Designing a minibinder against DNA-3-methyladenine glycosylase I

The target is DNA-3-methyladenine glycosylase I from Bacteroidota.

Target sequence: MSSVIFKYKKQIETLNPLQDSCFLYDSKRWSKLNTESKKLVAVYENKVINRKDVIDAFIKYYQGEKEYLYPFILTMIWGFADTGYGTYRTNKYLSSHENKNLIEDAFGAIRDKDIEKAYKLLMKIKGLNISYVSKLLYFGTRARGYKDHALIFDIRVARSLVKLLDVDGDISGLLDITPSNKYKDFDNYNKLIHRWAKELDVAAENVEMFLFDGKF

Starting binder sequence: MKKKKKKKKKKKKIKKQIKKLKKKLLKLFDKRIESSGSGYFDDFDNEEFRKEYTKLWKEFIDLRRKL

All structures and binding effects described here are computed predictions, and none has been measured.

Mutant 1 combines p.Asp42Gln, at a binder loop residue touching target Asn129, with p.Arg65Lys, at a helix 2 residue touching target Leu175. Against the starting design, the first reference, the pair is predicted to be harmless. Gln42 still meets Asn129, while Lys65 has no steady partner. Binder Lys22 loses its salt bridge to target Asp166 as binder Lys15 gains one to Asp168, so gains and losses may cancel.

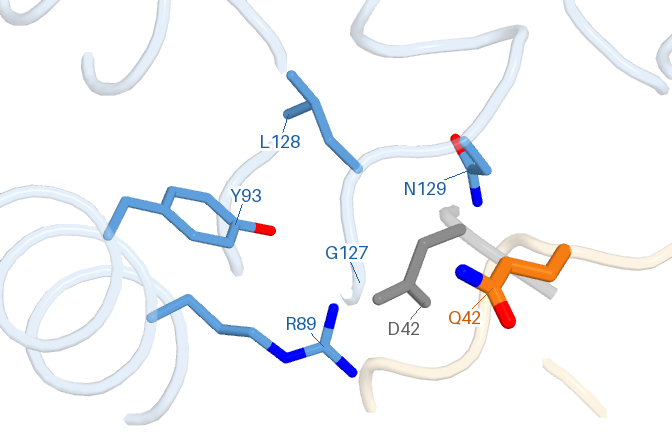
The p.Asp42Gln edit near target Arg89 and Asn129, with the old side chain gray, the new one orange and target residues blue. Throughout, dashed lines are the polar contacts of just the one model drawn; only those that persist from model to model count as bonds in the text.

Mutant 2 carries p.Asp42Gly, removing the side chain that rests on target Asn129. Predicted binding is about the same. Gly42 makes no lasting contact, suggesting that the aspartate contributes little in this pose.

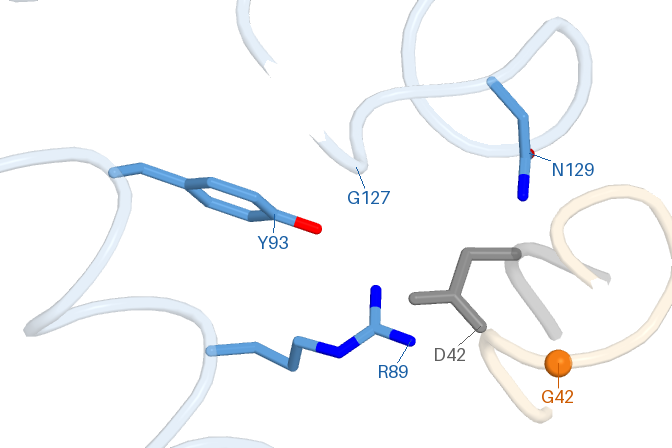
The p.Asp42Gly edit near target Arg89 and Asn129.

Mutant 3 makes p.Asp43Ala at the neighboring loop residue, which has no stable partner. The edit is computed to be neutral. Ala43 touches target Ile155 and binder Tyr40 reaches target Tyr132, apparently to little effect.

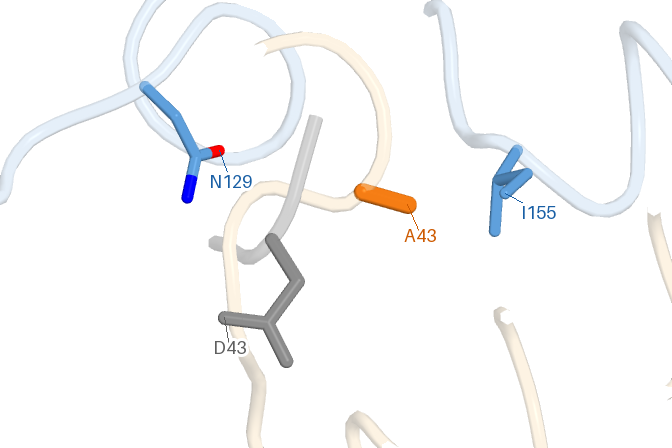
The p.Asp43Ala edit with target Asn129 and Ile155.

Mutant 4 replaces the same unengaged aspartate through p.Asp43Ser. It performs like the reference in silico. Ser43 also meets target Ile155, and binder Phe41 finds target Tyr85. Small side chains seem tolerated here, polar or not, and the starting design remains the reference.

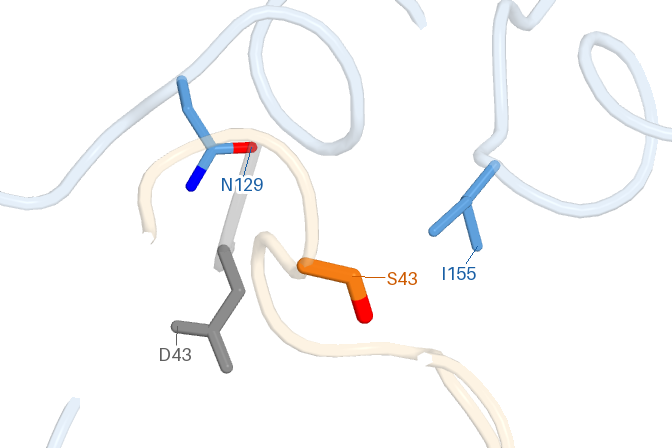
The p.Asp43Ser edit with target Asn129 and Ile155.

Mutant 5 joins p.Leu26Trp and p.Tyr53Gln. Leu26, in helix 1, lies against target Arg159, Val162 and Lys163; Tyr53, in helix 2, rests on target Pro179 and hydrogen-bonds to its backbone. Predicted binding is weaker. The binder shifts, Trp26 loses Val162, and Gln53 only grazes Ile155 and Pro179. Either the bulky tryptophan or the missing tyrosine ring could be responsible.

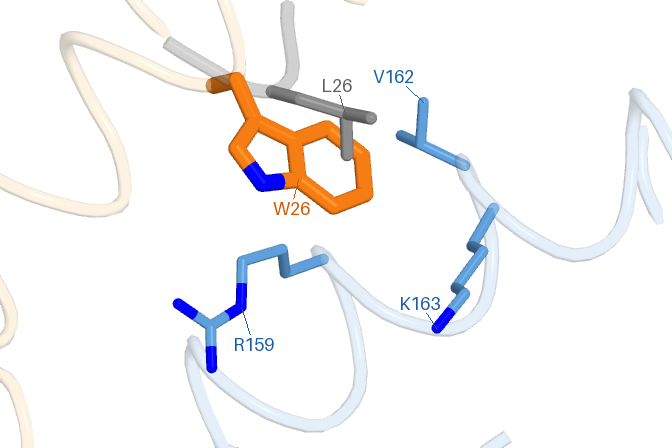
The p.Leu26Trp edit with target Arg159, Val162 and Lys163.

Mutant 6 pairs p.Phe29Leu with p.Tyr53Phe. Phe29, in helix 1, covers target Ile155, Ala158, Arg159 and Val162, while Tyr53 holds Pro179. The combination is predicted to be harmless but is not kept. Leu29 gives up Ala158; Phe53 loses the hydrogen bond, yet touches both Pro179 and Val162. The ring at position 53 therefore seems more important than its hydroxyl.

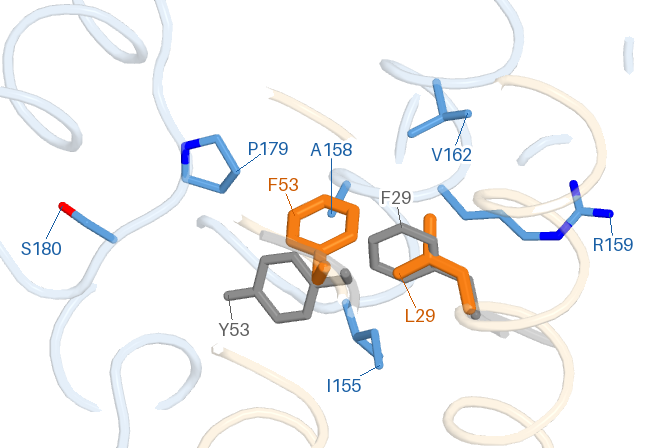
The p.Phe29Leu and p.Tyr53Phe edits with target Ile155, Val162 and Pro179.

Mutant 7 introduces p.Arg64Gln in helix 2, where the arginine hydrogen-bonds to the backbone of target Leu165 and leans on Ile171 and Leu175. The edit is computed to be favorable and becomes part of the reference. Gln64 hardly reaches the target, while binder Lys15 and Ile18 meet target Val167, and Lys15 pairs with Asp168. Removing a long, charged side chain from a hydrophobic patch may help. The new contacts alone do not explain the gain, since mutant 6 also has them.

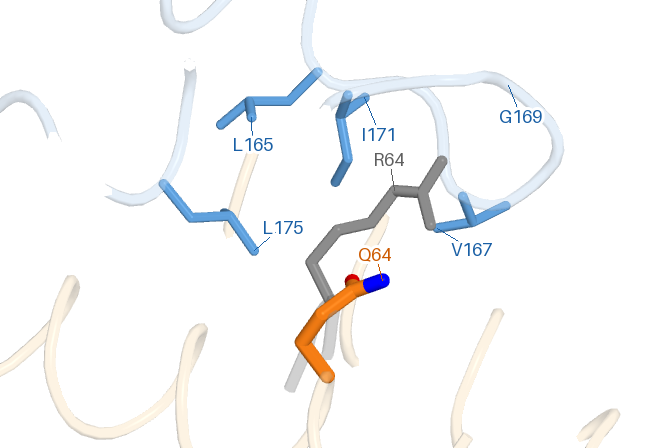
The p.Arg64Gln edit with target Leu165, Ile171 and Leu175.

Mutant 8 adds p.Phe29Leu and p.Asp43Leu. In the new reference, both original residues touch target Ile155, and Phe29 also reaches Ala158, Arg159, Val162 and Pro179. The mutant underperforms in silico. Both leucines retain Ile155, but Leu29 misses Ala158 and Pro179. The pose moves, and binder Asp45 and Arg50 lose hydrogen bonds to target Asn181 and Pro179. Leu29 was tolerated in mutant 6, which casts suspicion on Leu43, although the backgrounds differ.

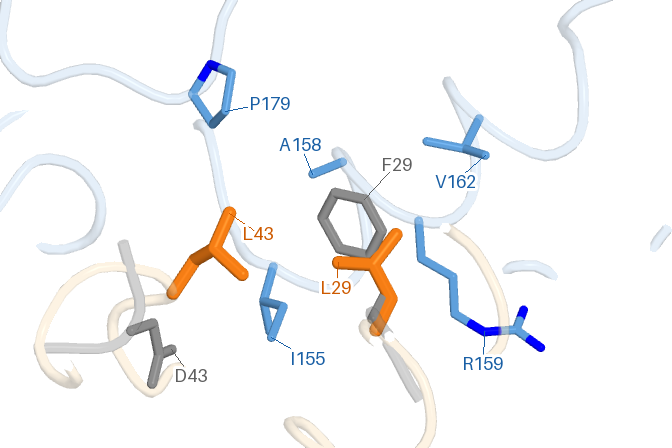
The p.Phe29Leu and p.Asp43Leu edits with target Ile155, Ala158 and Pro179.

Mutant 9 alters the loop with p.Phe41Leu and p.Phe44Ile. Phe41 only brushes target Arg89 and Asn129, whereas Phe44 nestles among Ile130, Ile155, Ala158 and Pro179. Predicted binding is much weaker. The binder repositions, leaving Ile44 against Asn129 alone and Leu41 skimming the surface around Asp154. Probably the smaller, branched isoleucine cannot fill the ring's hydrophobic site, though the edits are not separated.

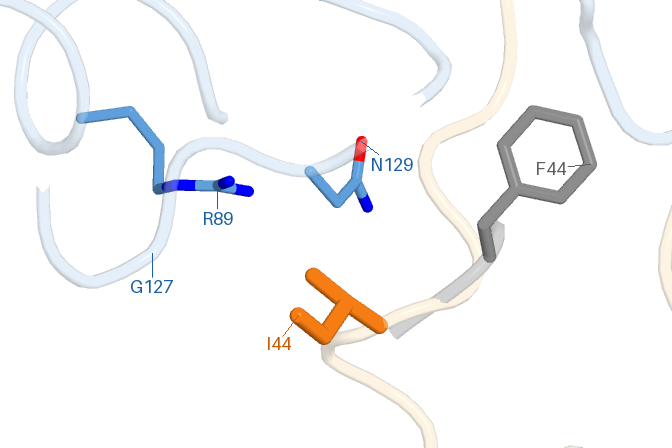
The p.Phe44Ile edit near target Arg89, Gly127 and Asn129, with the old binder laid onto the new pose.

Mutant 10 combines p.Phe29Val with p.Trp57Met. Phe29 spans the target surface from Ile155 to Val162 and touches Pro179; Trp57, in helix 2, contacts target Leu165, Leu175 and Thr178. The pair outperforms the reference in silico, and both edits are carried forward. Val29 keeps Ile155 and Arg159, and Met57 keeps Leu165 and Thr178. The binder loop gains hydrogen bonds, from the Phe41 backbone to target Arg89 and from Asp42 to the backbone of target Asn129 and Ser131. Smaller hydrophobic residues may let the loop settle closer, but neither edit can be credited alone.

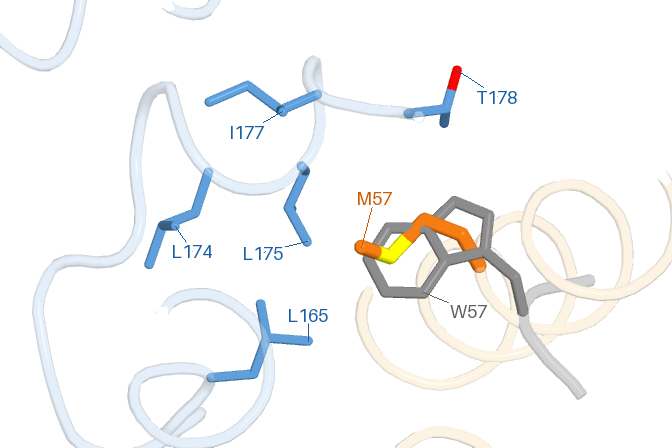
The p.Trp57Met edit with target Leu165, Leu175 and Thr178.

Mutant 11 applies p.Phe49Tyr to a helix 2 residue resting on target Ile155. The edit is predicted to be harmful. Tyr49 contacts Pro179 instead, and binder Tyr40 and Phe41 lose their hold on target Tyr88 and Arg89. The added hydroxyl may suit this nonpolar setting poorly, displacing the ring and disturbing the loop.

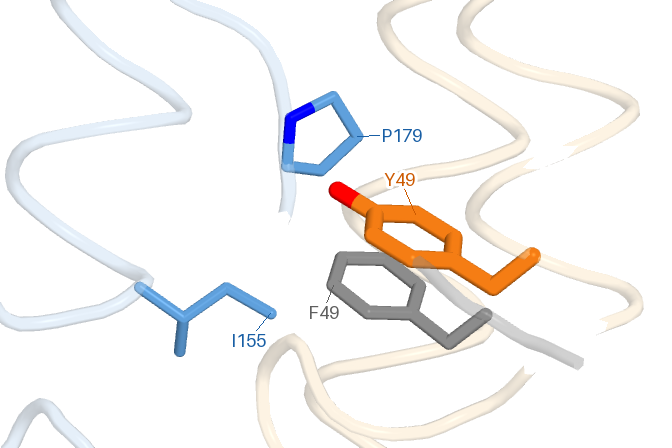
The p.Phe49Tyr edit with target Ile155 and Pro179.

Mutant 12 carries p.Leu25Met and p.Tyr53His. Leu25, in helix 1, touches target Val162, while Tyr53 now spans Val162, Thr178 and Pro179. The pair is computed to be unfavorable. Met25 extends to Leu165, but His53 retains only Pro179. The smaller, more polar ring plausibly covers this patch less well, although methionine may share the blame.

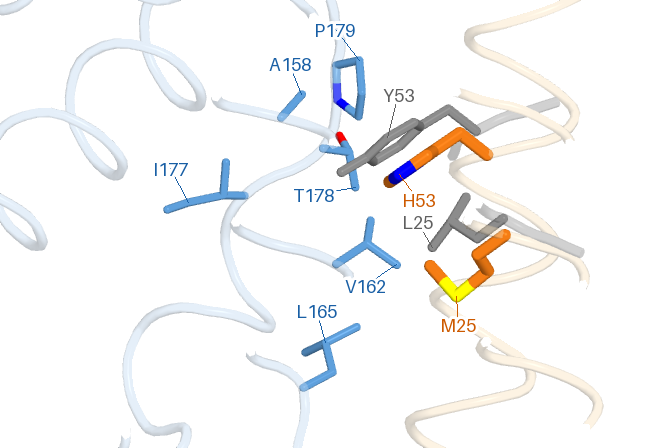
The p.Tyr53His and p.Leu25Met edits with target Val162, Leu165 and Pro179.

Mutant 13 couples p.Lys16Ala, at a helix 1 position without a steady partner, with p.Tyr53His, at the residue covering target Val162, Thr178 and Pro179. It underperforms by a wide margin in silico. Ala16 stays unengaged, His53 again keeps only Pro179, and binder residues 39 to 41 lose their contacts with target Tyr88 and Arg89. Histidine is the common suspect in this mutant and the previous one, but a contribution from Ala16 cannot be excluded.

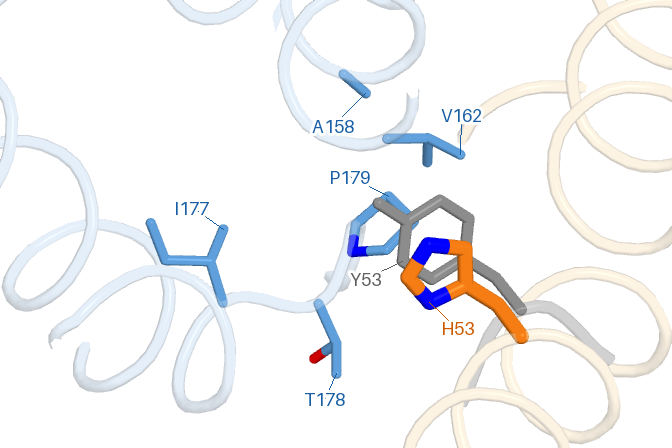
The p.Tyr53His edit with target Val162, Thr178 and Pro179.

Mutant 14 makes p.Ser36Val in helix 1, just before the loop, where the serine has no regular target contact. The edit is computed to be strongly unfavorable. Val36 has no partner either, yet binder Tyr40, Phe41 and Asp42 lose contacts with target Tyr88, Arg89 and Asn129. The effect appears indirect: a branched, nonpolar residue may distort the turn into the loop.

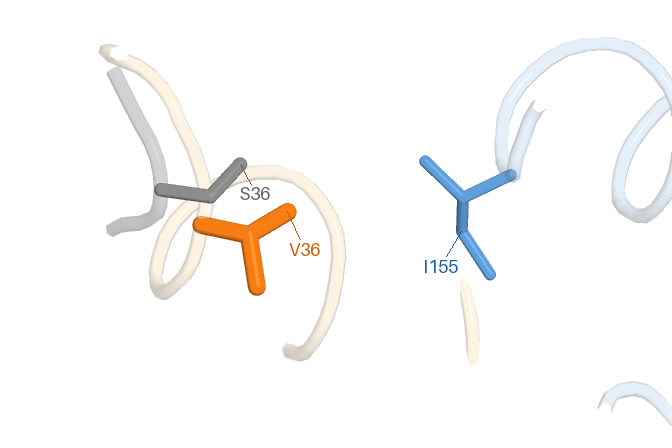
The p.Ser36Val edit with target Ile155.

Mutant 15 joins p.Phe44Gln and p.Ile61Thr. Phe44 now lies among target Asn129 to Ser131, Phe153 to Ile155, and Pro179, while Ile61, in helix 2, rests on target Leu175. Predicted binding is weaker. Gln44 has no stable contact, Thr61 only grazes Leu175, and the loop again releases target Tyr88 and Arg89. Both edits put polar groups at hydrophobic contacts, so either may contribute.

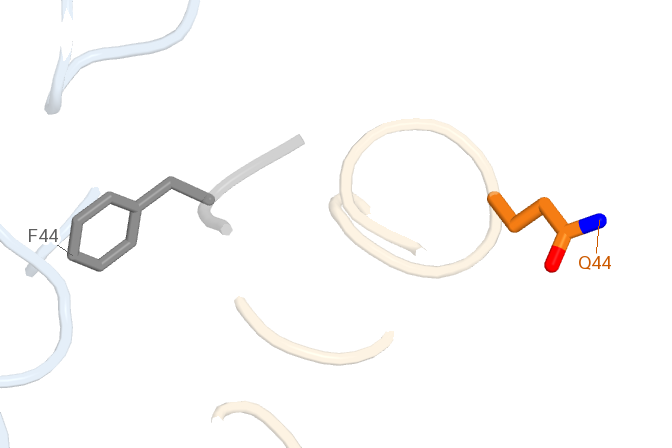
The p.Phe44Gln edit, with the old binder laid onto the new pose and no target residue near enough to draw.

The best design overall is mutant 10, carrying p.Phe29Val, p.Trp57Met and p.Arg64Gln. It far outperforms the starting design in silico, and its interface is predicted with confidence.

Final binder sequence: MKKKKKKKKKKKKIKKQIKKLKKKLLKLVDKRIESSGSGYFDDFDNEEFRKEYTKLMKEFIDLQRKL

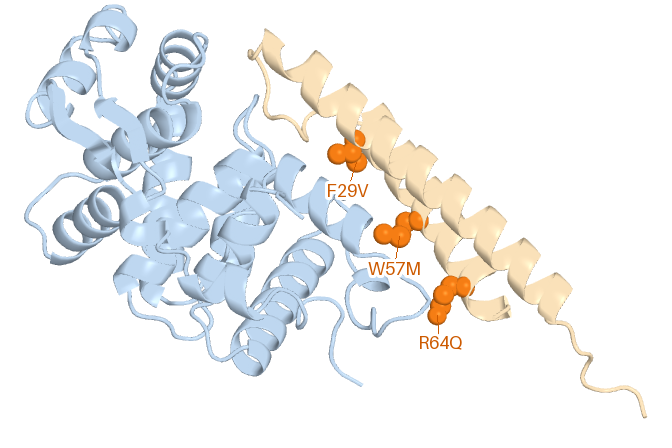
The final complex, with the target pale blue, the binder pale orange and side chains that differ from the start shown as orange spheres.

The predictions favor a binder that covers the target's hydrophobic surface with both helices and anchors the loop between them. Binder Phe44 fits between target Ile130, Ile155 and Pro179, Phe49 rests on Ile155, and position 53 appears to need a large aromatic ring over Val162 and Pro179. Leu25 and Leu26 cover target Val162, while Phe60 and Ile61 cover Leu175. Valine at 29 together with methionine at 57 is preferred to the original aromatics, and glutamine at 64 to arginine. Polar contacts complete the modelled interface: binder Lys15 and Asp30 pair with target Asp168 and Arg159, the loop backbone bonds to Arg89, and Asp42 bonds to the backbone of Asn129, Ser131 and Tyr132.

The predictions argue against valine at binder position 36 and tyrosine at 49. On the less certain evidence of paired edits, they also disfavor losing the ring at 44, glutamine or histidine at 53, and larger side chains at 26 or 43.